The target is vacuolar protein sorting-associated protein 8 homolog isoform X1 from Salmo salar, or possibly one domain of it.

Target sequence: MMDSVENCLIHLDITSLDIQQVVQMCWDNQLYDAMIYVFNRGMNDYINPMEKLFQVIGPPLREGKALTDEQVVMGNKLLVYISCSLAGRAYPLGDIPEDLVSQVKNQVLVCIRDRFLE

Starting minibinder: MKKKEELEKQKKENDEAMKELIENLKPAADDDDDDEDYEKVIKILMEYMEGFKKEVEKKIKKQ

In silico complex, binder last:
Amino acid sequence: MMDSVENCLIHLDITSLDIQQVVQMCWDNQLYDAMIYVFNRGMNDYINPMEKLFQVIGPPLREGKALTDEQVVMGNKLLVYISCSLAGRAYPLGDIPEDLVSQVKNQVLVCIRDRFLE
Amino acid sequence: MKKKEELEKQKKENDEAMKELIENLKPAADDDDDDEDYEKVIKILMEYMEGFKKEVEKKIKKQ
């Protein structure tokens, strides 16, 4: 199921056209891996997908509230995503382009420092 | 049954991701600013990972 959507996205000429609509469709349909793919590969954006996932799971964790099953899935993806990014790997498979690895690592660390608590 | 197995798989992935994160956050910082920023990031991540781990364990216990 997820593989079919991701395969279609690979064939798209990902320019400015419709890319935000694709992201919104993925988000609305719980296709988080596809959403991450479009952000990373289509927009060269490694930060917005982690912010979107954190906005859902961060507040309930800080407040000590129970997470839904979907939020557990989202939280696991967020942690794996951060781990991949700091290791120079793309989520969930592949590598971050070599010339972007240091930049992505720094952007992720700054995002956590500045956005996750403050 | 499947729910419990999925939750335990997620817990294992979480533990491995946390270990990898700690390893990648260790790089020696030559500057004082880098040390302070790394400590803040580590603290933030440890708090969220611990909270997330507890929630997963609660769900497994209920299964």
């Amino acid at each position: 199921m997820m593989d079919s959507v991701e395969n279609c996205l690979i064939h798209l000429d990902i320019t400015s056209l419709d890319i935000q609509q694709v992201v919104q469709m993925c988000w609305d349909n719980q296709l988080y891996d596809a959403m991450i793919y479009v952000f990373n590969r289509g927009m060269n954006d490694y930060i917005n997908p982690m912010e979107k996932l954190f906005q859902v799971i961060g507040p309930p964790l800080r407040e000590g509230k129970a997470l839904t099953d979907e939020q557990v899935v989202m939280g696991n993806k967020l942690l794996v995503y951060i781990s991949c990014s700091l290791a120079g790997r793309a989520y969930p498979l592949g590598d971050i382009p070599e010339d972007l690895v240091s930049q992505v690592k720094n952007q992720v660390l700054v995002c956590i420092r500045d956005r996750f608590l403050e | 049954m499947k729910k419990k197995e999925e939750l335990e798989k997620q817990k294992k992935e979480n533990d491995e991701a946390m270990k990898e994160l700690i390893e990648n956050l260790k790089p020696a910082a030559d500057d004082d600013d880098d040390d302070e920023d790394y400590e803040k990031v580590i603290k933030i991540l440890m708090e969220y990972m611990e909270g997330f781990k507890k929630e997963v364990e609660k769900k497994i216990k209920k299964q």

All structures and binding effects described here are computed rather than measured.

## Trial 1: D37P and K59R

The starting design is the first template, and both swaps fall in its second helix. Binder Asp37 forms a salt bridge with target Arg113, while Lys59 pairs with target Asp69, hydrogen-bonds to the Leu67 backbone and touches Val72. Put simply, the swaps are predicted to make this binder stick less tightly. No reliable complex emerges. Proline removes a charge and may strain the helix, but either swap could be responsible.

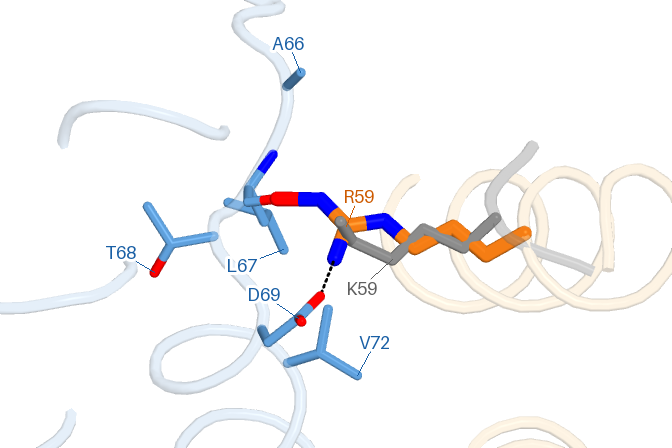
K59R near target Leu67, Asp69 and Val72, with the old side chain gray, the new one orange and target residues blue. Here and below, any dashes link polar atoms that lie close in one sampled model; only those that persist from model to model count as bonds in the text.

## Trial 2: L21F

Binder Leu21, in the first helix, rests against target Ile82, Ser83 and Leu86. The predicted outcome of L21F is a loss of binding. The variant cannot be placed with confidence, perhaps because a rigid aromatic ring is too bulky here.

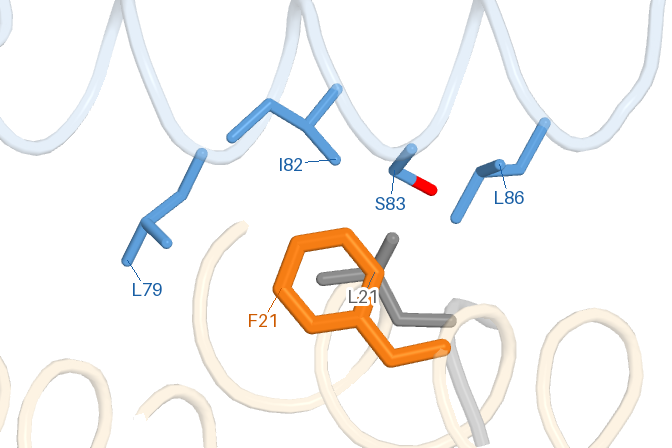
L21F beside target Ile82, Ser83 and Leu86.

## Trial 3: E20K and L45I

Binder Glu20 hydrogen-bonds to target Ser83 and forms a salt bridge with Arg89. On the second helix, Leu45 touches target Ile112. Against the target, this variant is predicted to perform worse than the template. Its position is uncertain. Lysine could repel Arg89, although the altered branching at position 45 may also matter.

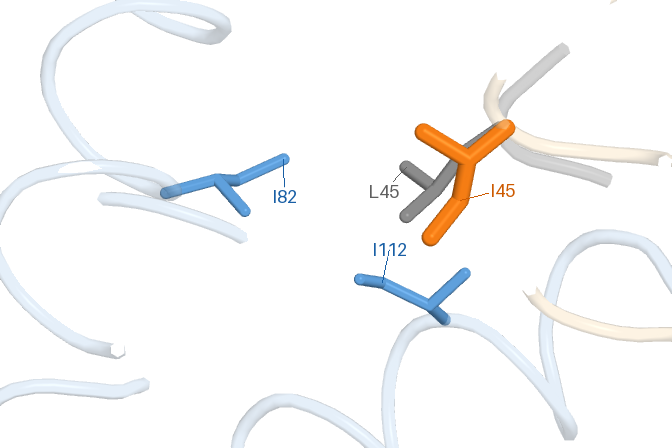
L45I with target Ile82 and Ile112.

## Trial 4: K59S

This swap alone replaces binder Lys59, the partner of target Asp69 and the Leu67 backbone. Put simply, K59S makes the modelled binder stick less tightly. No dependable binding mode is found. Serine is short and uncharged, so it probably cannot reproduce either polar interaction.

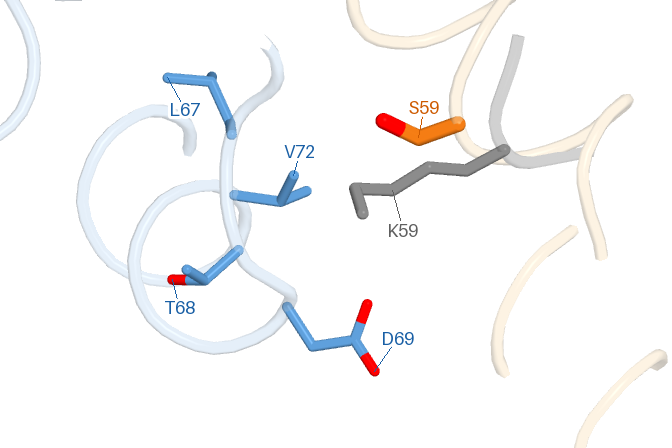
K59S overlaid on the template's pose, near target Leu67, Asp69 and Val72.

## Trial 5: L45A

Binder Leu45 makes a nonpolar contact with target Ile112. The computed outcome of L45A is no real change in binding, and the template stays. Alanine only grazes Ile112, which suggests that a large side chain is dispensable here.

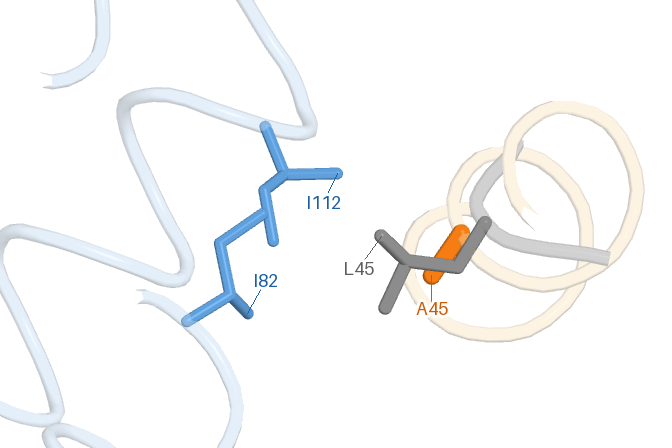
L45A opposite target Ile82 and Ile112.

## Trial 6: F52N

Binder Phe52, in the second helix, lies among target Leu67, Val72, Gly75, Asn76 and Leu79. Against the target, the F52N variant is expected to perform worse than the template. Its placement is unresolved. A small polar amide is probably a poor substitute for a ring covering this largely hydrophobic surface.

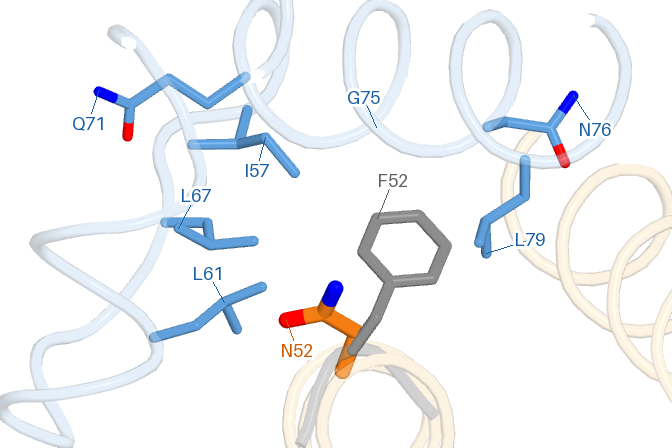
F52N overlaid on the template's pose, among target Leu67, Gly75, Asn76 and Leu79.

## Trial 7: N24P and D37Y

Binder Asn24, late in the first helix, touches target Leu86 and Ala87, while Asp37 pairs with target Arg113. Put simply, these swaps are predicted to loosen the binder's hold. No convincing complex results. Proline lacks the backbone hydrogen-bond donor that helices use, and tyrosine cannot form the salt bridge, so either could contribute.

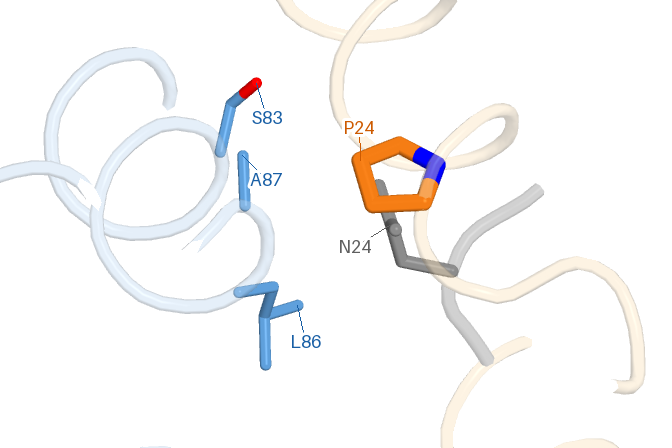
N24P near target Ser83, Leu86 and Ala87.

## Trial 8: E20N

Binder Glu20, which engages target Ser83 and Arg89, now changes alone. The predicted outcome of E20N is a loss of binding. The model gives no trustworthy arrangement. Losing the charge may contribute, but asparagine's shape or weak preference for helices could matter as well.

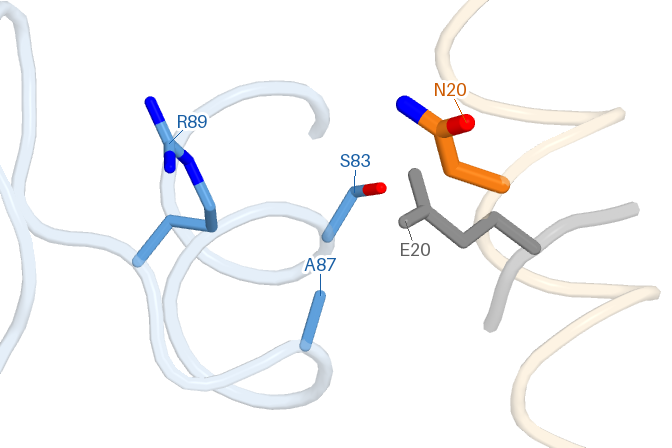
E20N with target Ser83, Ala87 and Arg89.

## Trial 9: L21Q and G51V

Binder Leu21 meets target Ile82, Ser83 and Leu86, whereas Gly51, in the second helix, only brushes target Leu61. Against the target, this variant performs worse than the template in the prediction. It has no well-defined position. Glutamine brings polarity to a mostly nonpolar patch and valine adds bulk, but their effects cannot be separated.

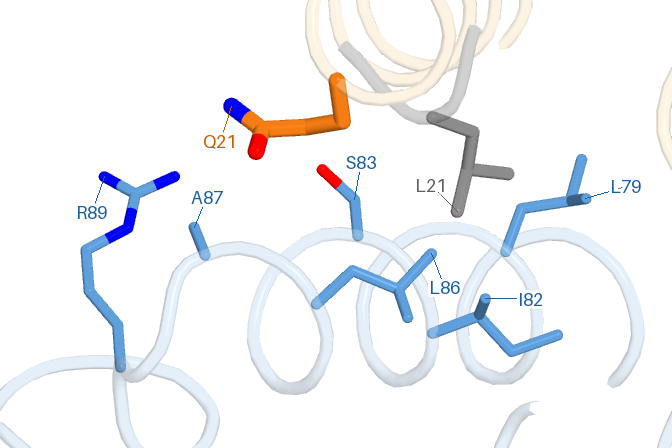
L21Q beside target Ile82, Ser83 and Leu86.

## Trial 10: A17L and N24K

Both swaps lie in the binder's first helix, where Ala17 touches target Val80 and Asn24 touches Leu86 and Ala87. Put simply, the pair is expected to make this binder stick less tightly. The complex is left uncertain. Leucine may crowd a close approach, or lysine may sit poorly near target Arg89.

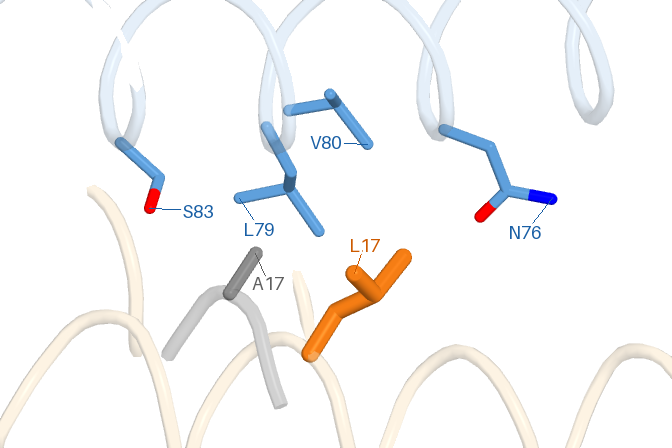
A17L facing target Leu79, Val80 and Ser83.

## Trial 11: Y48F

Binder Tyr48, in the second helix, lies against target Phe54 and Leu61 and hydrogen-bonds to Arg62 and the Phe116 backbone. The predicted outcome of Y48F is a gain in binding, and this variant becomes the template.

Phe48 gives up the hydrogen bonds, keeps target Phe54 and Leu61, and adds Ile57, Leu78 and Leu79. Elsewhere, binder Met18 reaches target Leu79, and binder Phe52 and Glu55 reach Leu61. Without a hydroxyl that needs polar partners, the ring can probably settle further into this hydrophobic pocket.

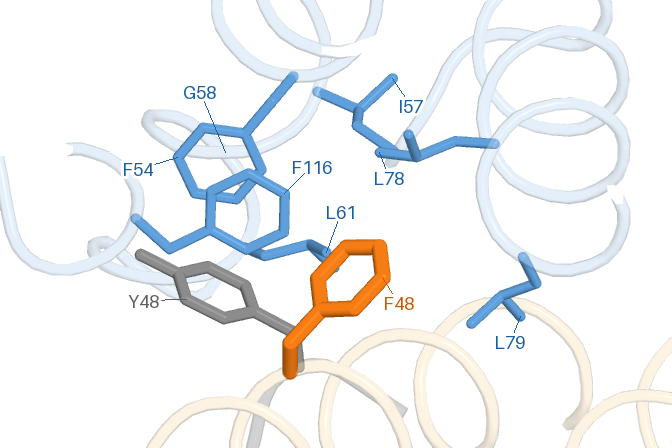
Y48F among target Phe54, Ile57, Leu61, Leu78 and Leu79.

## Trial 12: L21R and F52L

Binder Leu21 contacts target Ile82, Ser83 and Leu86, and Phe52 now spans target Leu61, Leu67, Val72, Gly75, Asn76 and Leu79. Against the target, this variant is predicted to perform far worse than the template. No credible pose remains. Arginine puts charge on a greasy patch and leucine covers less surface than phenylalanine, so both are plausible causes.

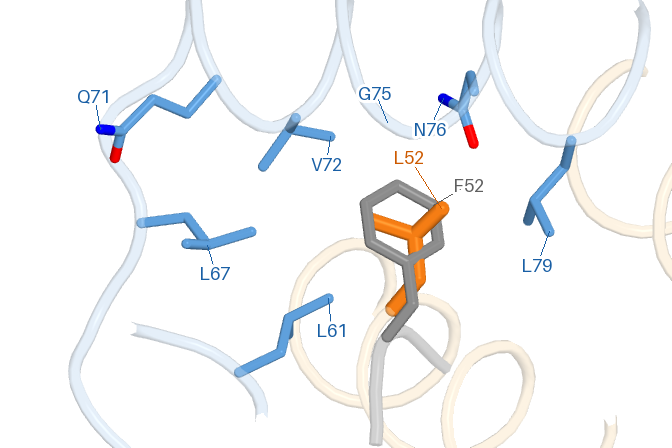
F52L among target Leu61, Leu67, Val72 and Leu79.

## Trial 13: F48L and K59Y

Binder Phe48 occupies the pocket around target Phe54 and Leu78, while Lys59 engages target Leu67, Asp69 and Val72. Put simply, these swaps make the modelled binder stick far less tightly. It cannot be positioned reliably. Leucine may underfill the pocket and tyrosine lacks the charge to pair with Asp69, though neither effect is isolated.

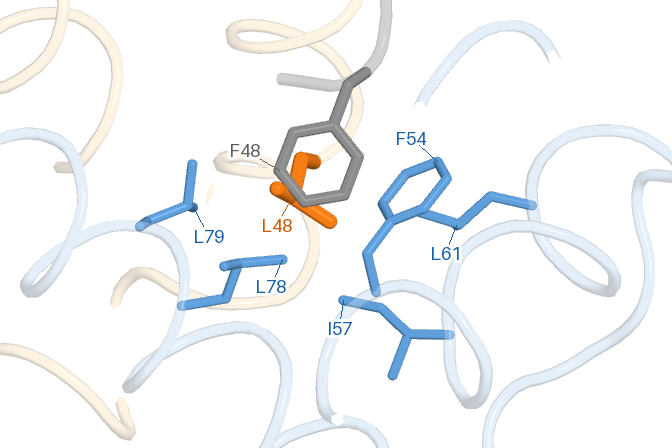
F48L overlaid on the template's pose, near target Phe54, Ile57, Leu61 and Leu78.

## Trial 14: N24V

Binder Asn24 sits against target Leu86 and Ala87. The computed outcome of N24V is no real change in binding, so the swap is not kept. Valine retains both neighbours. Binder Gln10 gains contact with target Val72, and Leu45 with Ile82, but binder Leu21 and Leu25 lose Leu86. These shifts may roughly cancel.

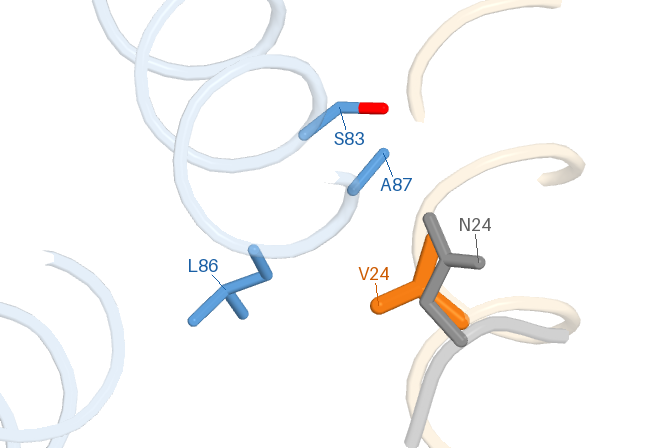
N24V beside target Leu86 and Ala87.

## Trial 15: L45D

Binder Leu45 again supplies the contact with target Ile112. Against the target, the L45D variant is expected to perform far worse than the template. No stable placement is identified. Since alanine was tolerated on the earlier template, the likely problem is burying a negative charge among nonpolar residues, rather than losing size.

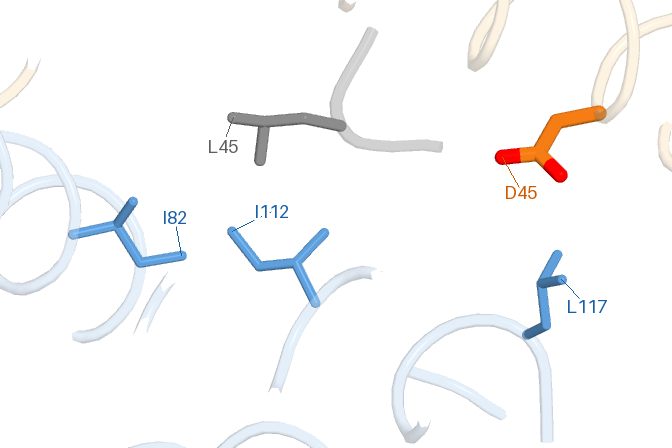
L45D overlaid on the template's pose, near target Ile82, Ile112 and Leu117.

## Trial 16: L21I

This swap replaces binder Leu21, which touches target Ile82, Ser83 and Leu86, with its isomer. Put simply, L21I is predicted to make this binder stick far more tightly, and it joins Y48F in the template.

Ile21 keeps target Ile82 and Ser83 but leaves Leu86. Binder Leu45 gains target Ile82, and binder Asn14 replaces Glu13 in hydrogen-bonding to target Asn76. Branching nearer the backbone may seat the helix better, although these modest changes do not fully explain so large a gain.

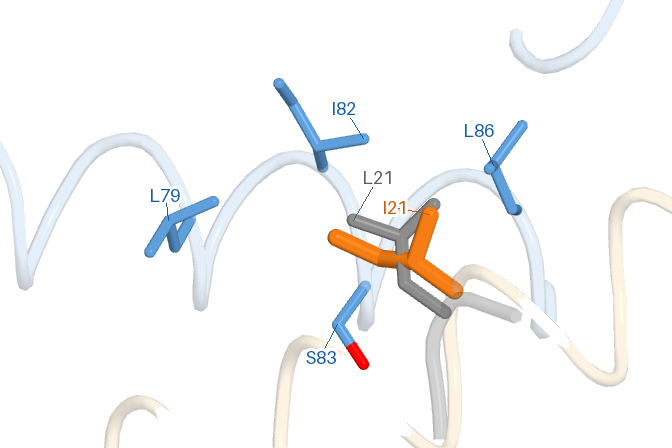
L21I with target Leu79, Ile82, Ser83 and Leu86.

## Trial 17: N14T

Binder Asn14, in the first helix, hydrogen-bonds to target Asn76 and lies against both it and Leu79. The predicted outcome of N14T is no real change in binding, leaving the template as it is. Threonine loses the packing but preserves the hydrogen bond, which may be the more useful interaction.

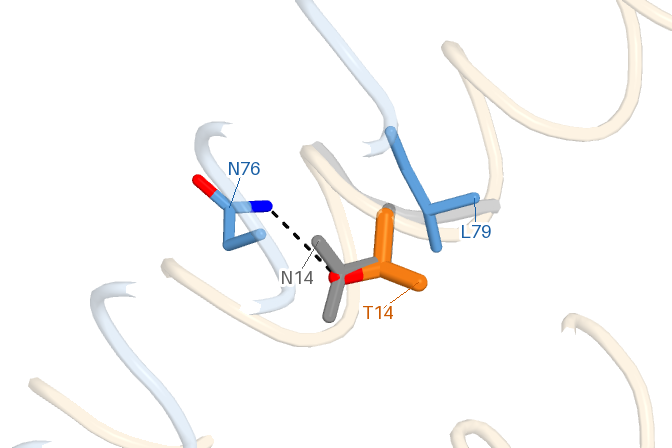
N14T near target Asn76 and Leu79.

## Trial 18: E20S

Binder Glu20 still bonds to target Ser83 and Arg89. Against the target, the E20S variant is computed to perform on par with the template, and it is not adopted. Serine scarcely reaches either partner, while binder Ile21 gains target Leu86. The salt bridge therefore seems dispensable on this template. The contacts do not explain why asparagine fared worse, but that trial used the starting design.

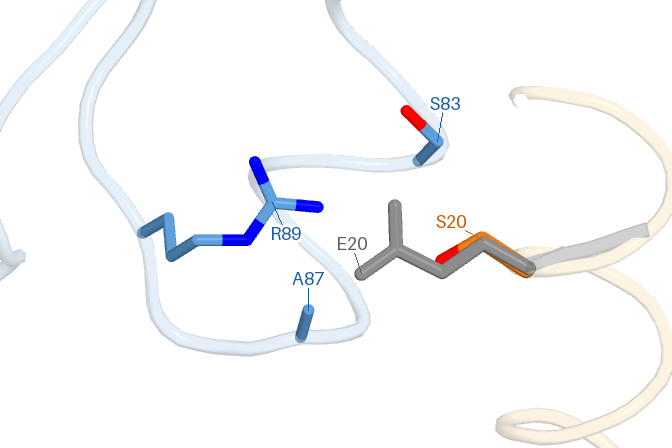
E20S opposite target Ser83, Ala87 and Arg89.

## Trial 19: Q10Y and I44R

Binder Gln10, in the first helix, only skims target Val72, Val73 and Asn76. In the second, Ile44 contacts target Ile112, Arg113, Phe116 and Leu117. Put simply, the swaps are predicted to make this binder stick more tightly, and both enter the template.

Tyr10 lies firmly against the residues that glutamine skimmed. Arg44 keeps Phe116 and Leu117, loses Ile112 and hydrogen-bonds to the Arg113 backbone. Binder Leu7 gains target Val72, Lys40 gains Arg113 and Glu13 recovers its bond to Asn76, while Phe52 loses Leu61. The broader ring and the new backbone bond could each help, but neither swap is tested alone.

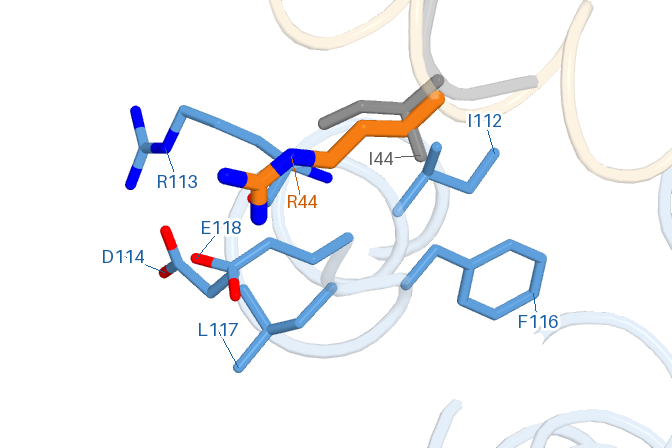
I44R near target Ile112, Arg113, Phe116 and Leu117.

## The resulting design

The best design combines Q10Y, L21I, I44R and Y48F. It is predicted to bind far better than the start, with a confidently modelled interface.

Final sequence: MKKKEELEKYKKENDEAMKEIIENLKPAADDDDDDEDYEKVIKRLMEFMEGFKKEVEKKIKKQ

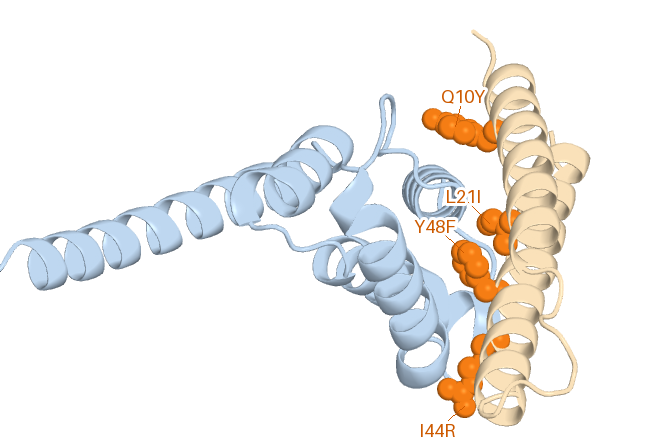
The whole final complex, with the target pale blue, the binder pale orange and the side chains that differ from the start as orange spheres.

The predictions favor a hydrophobic centre with closely fitted shapes. Binder position 48 does better with phenylalanine than tyrosine in the pocket around target Phe54, Ile57, Leu61 and Leu78, and Phe52 suits the surface around Leu67 and Leu79. Position 21 prefers isoleucine against target Ile82 and Ser83, while position 45 accepts leucine or alanine beside Ile112.

Around this centre, the predictions favor keeping binder Lys59 for target Asp69 and the Leu67 backbone. Tyr10 and Arg44 are supported as a pair. Keeping Ala17 small and Asp37 opposite target Arg113 is prudent, although neither was changed alone. Positions 14, 20 and 24 allow some latitude, accepting threonine, serine and valine respectively on the templates tried.

The swaps to avoid, by these predictions, are those that put a negative charge at position 45, a bulky ring at 21, asparagine at 20, or a small polar residue at 52 or 59. Helical prolines and polar or charged residues at 21 also look unpromising, though that evidence comes only from paired swaps.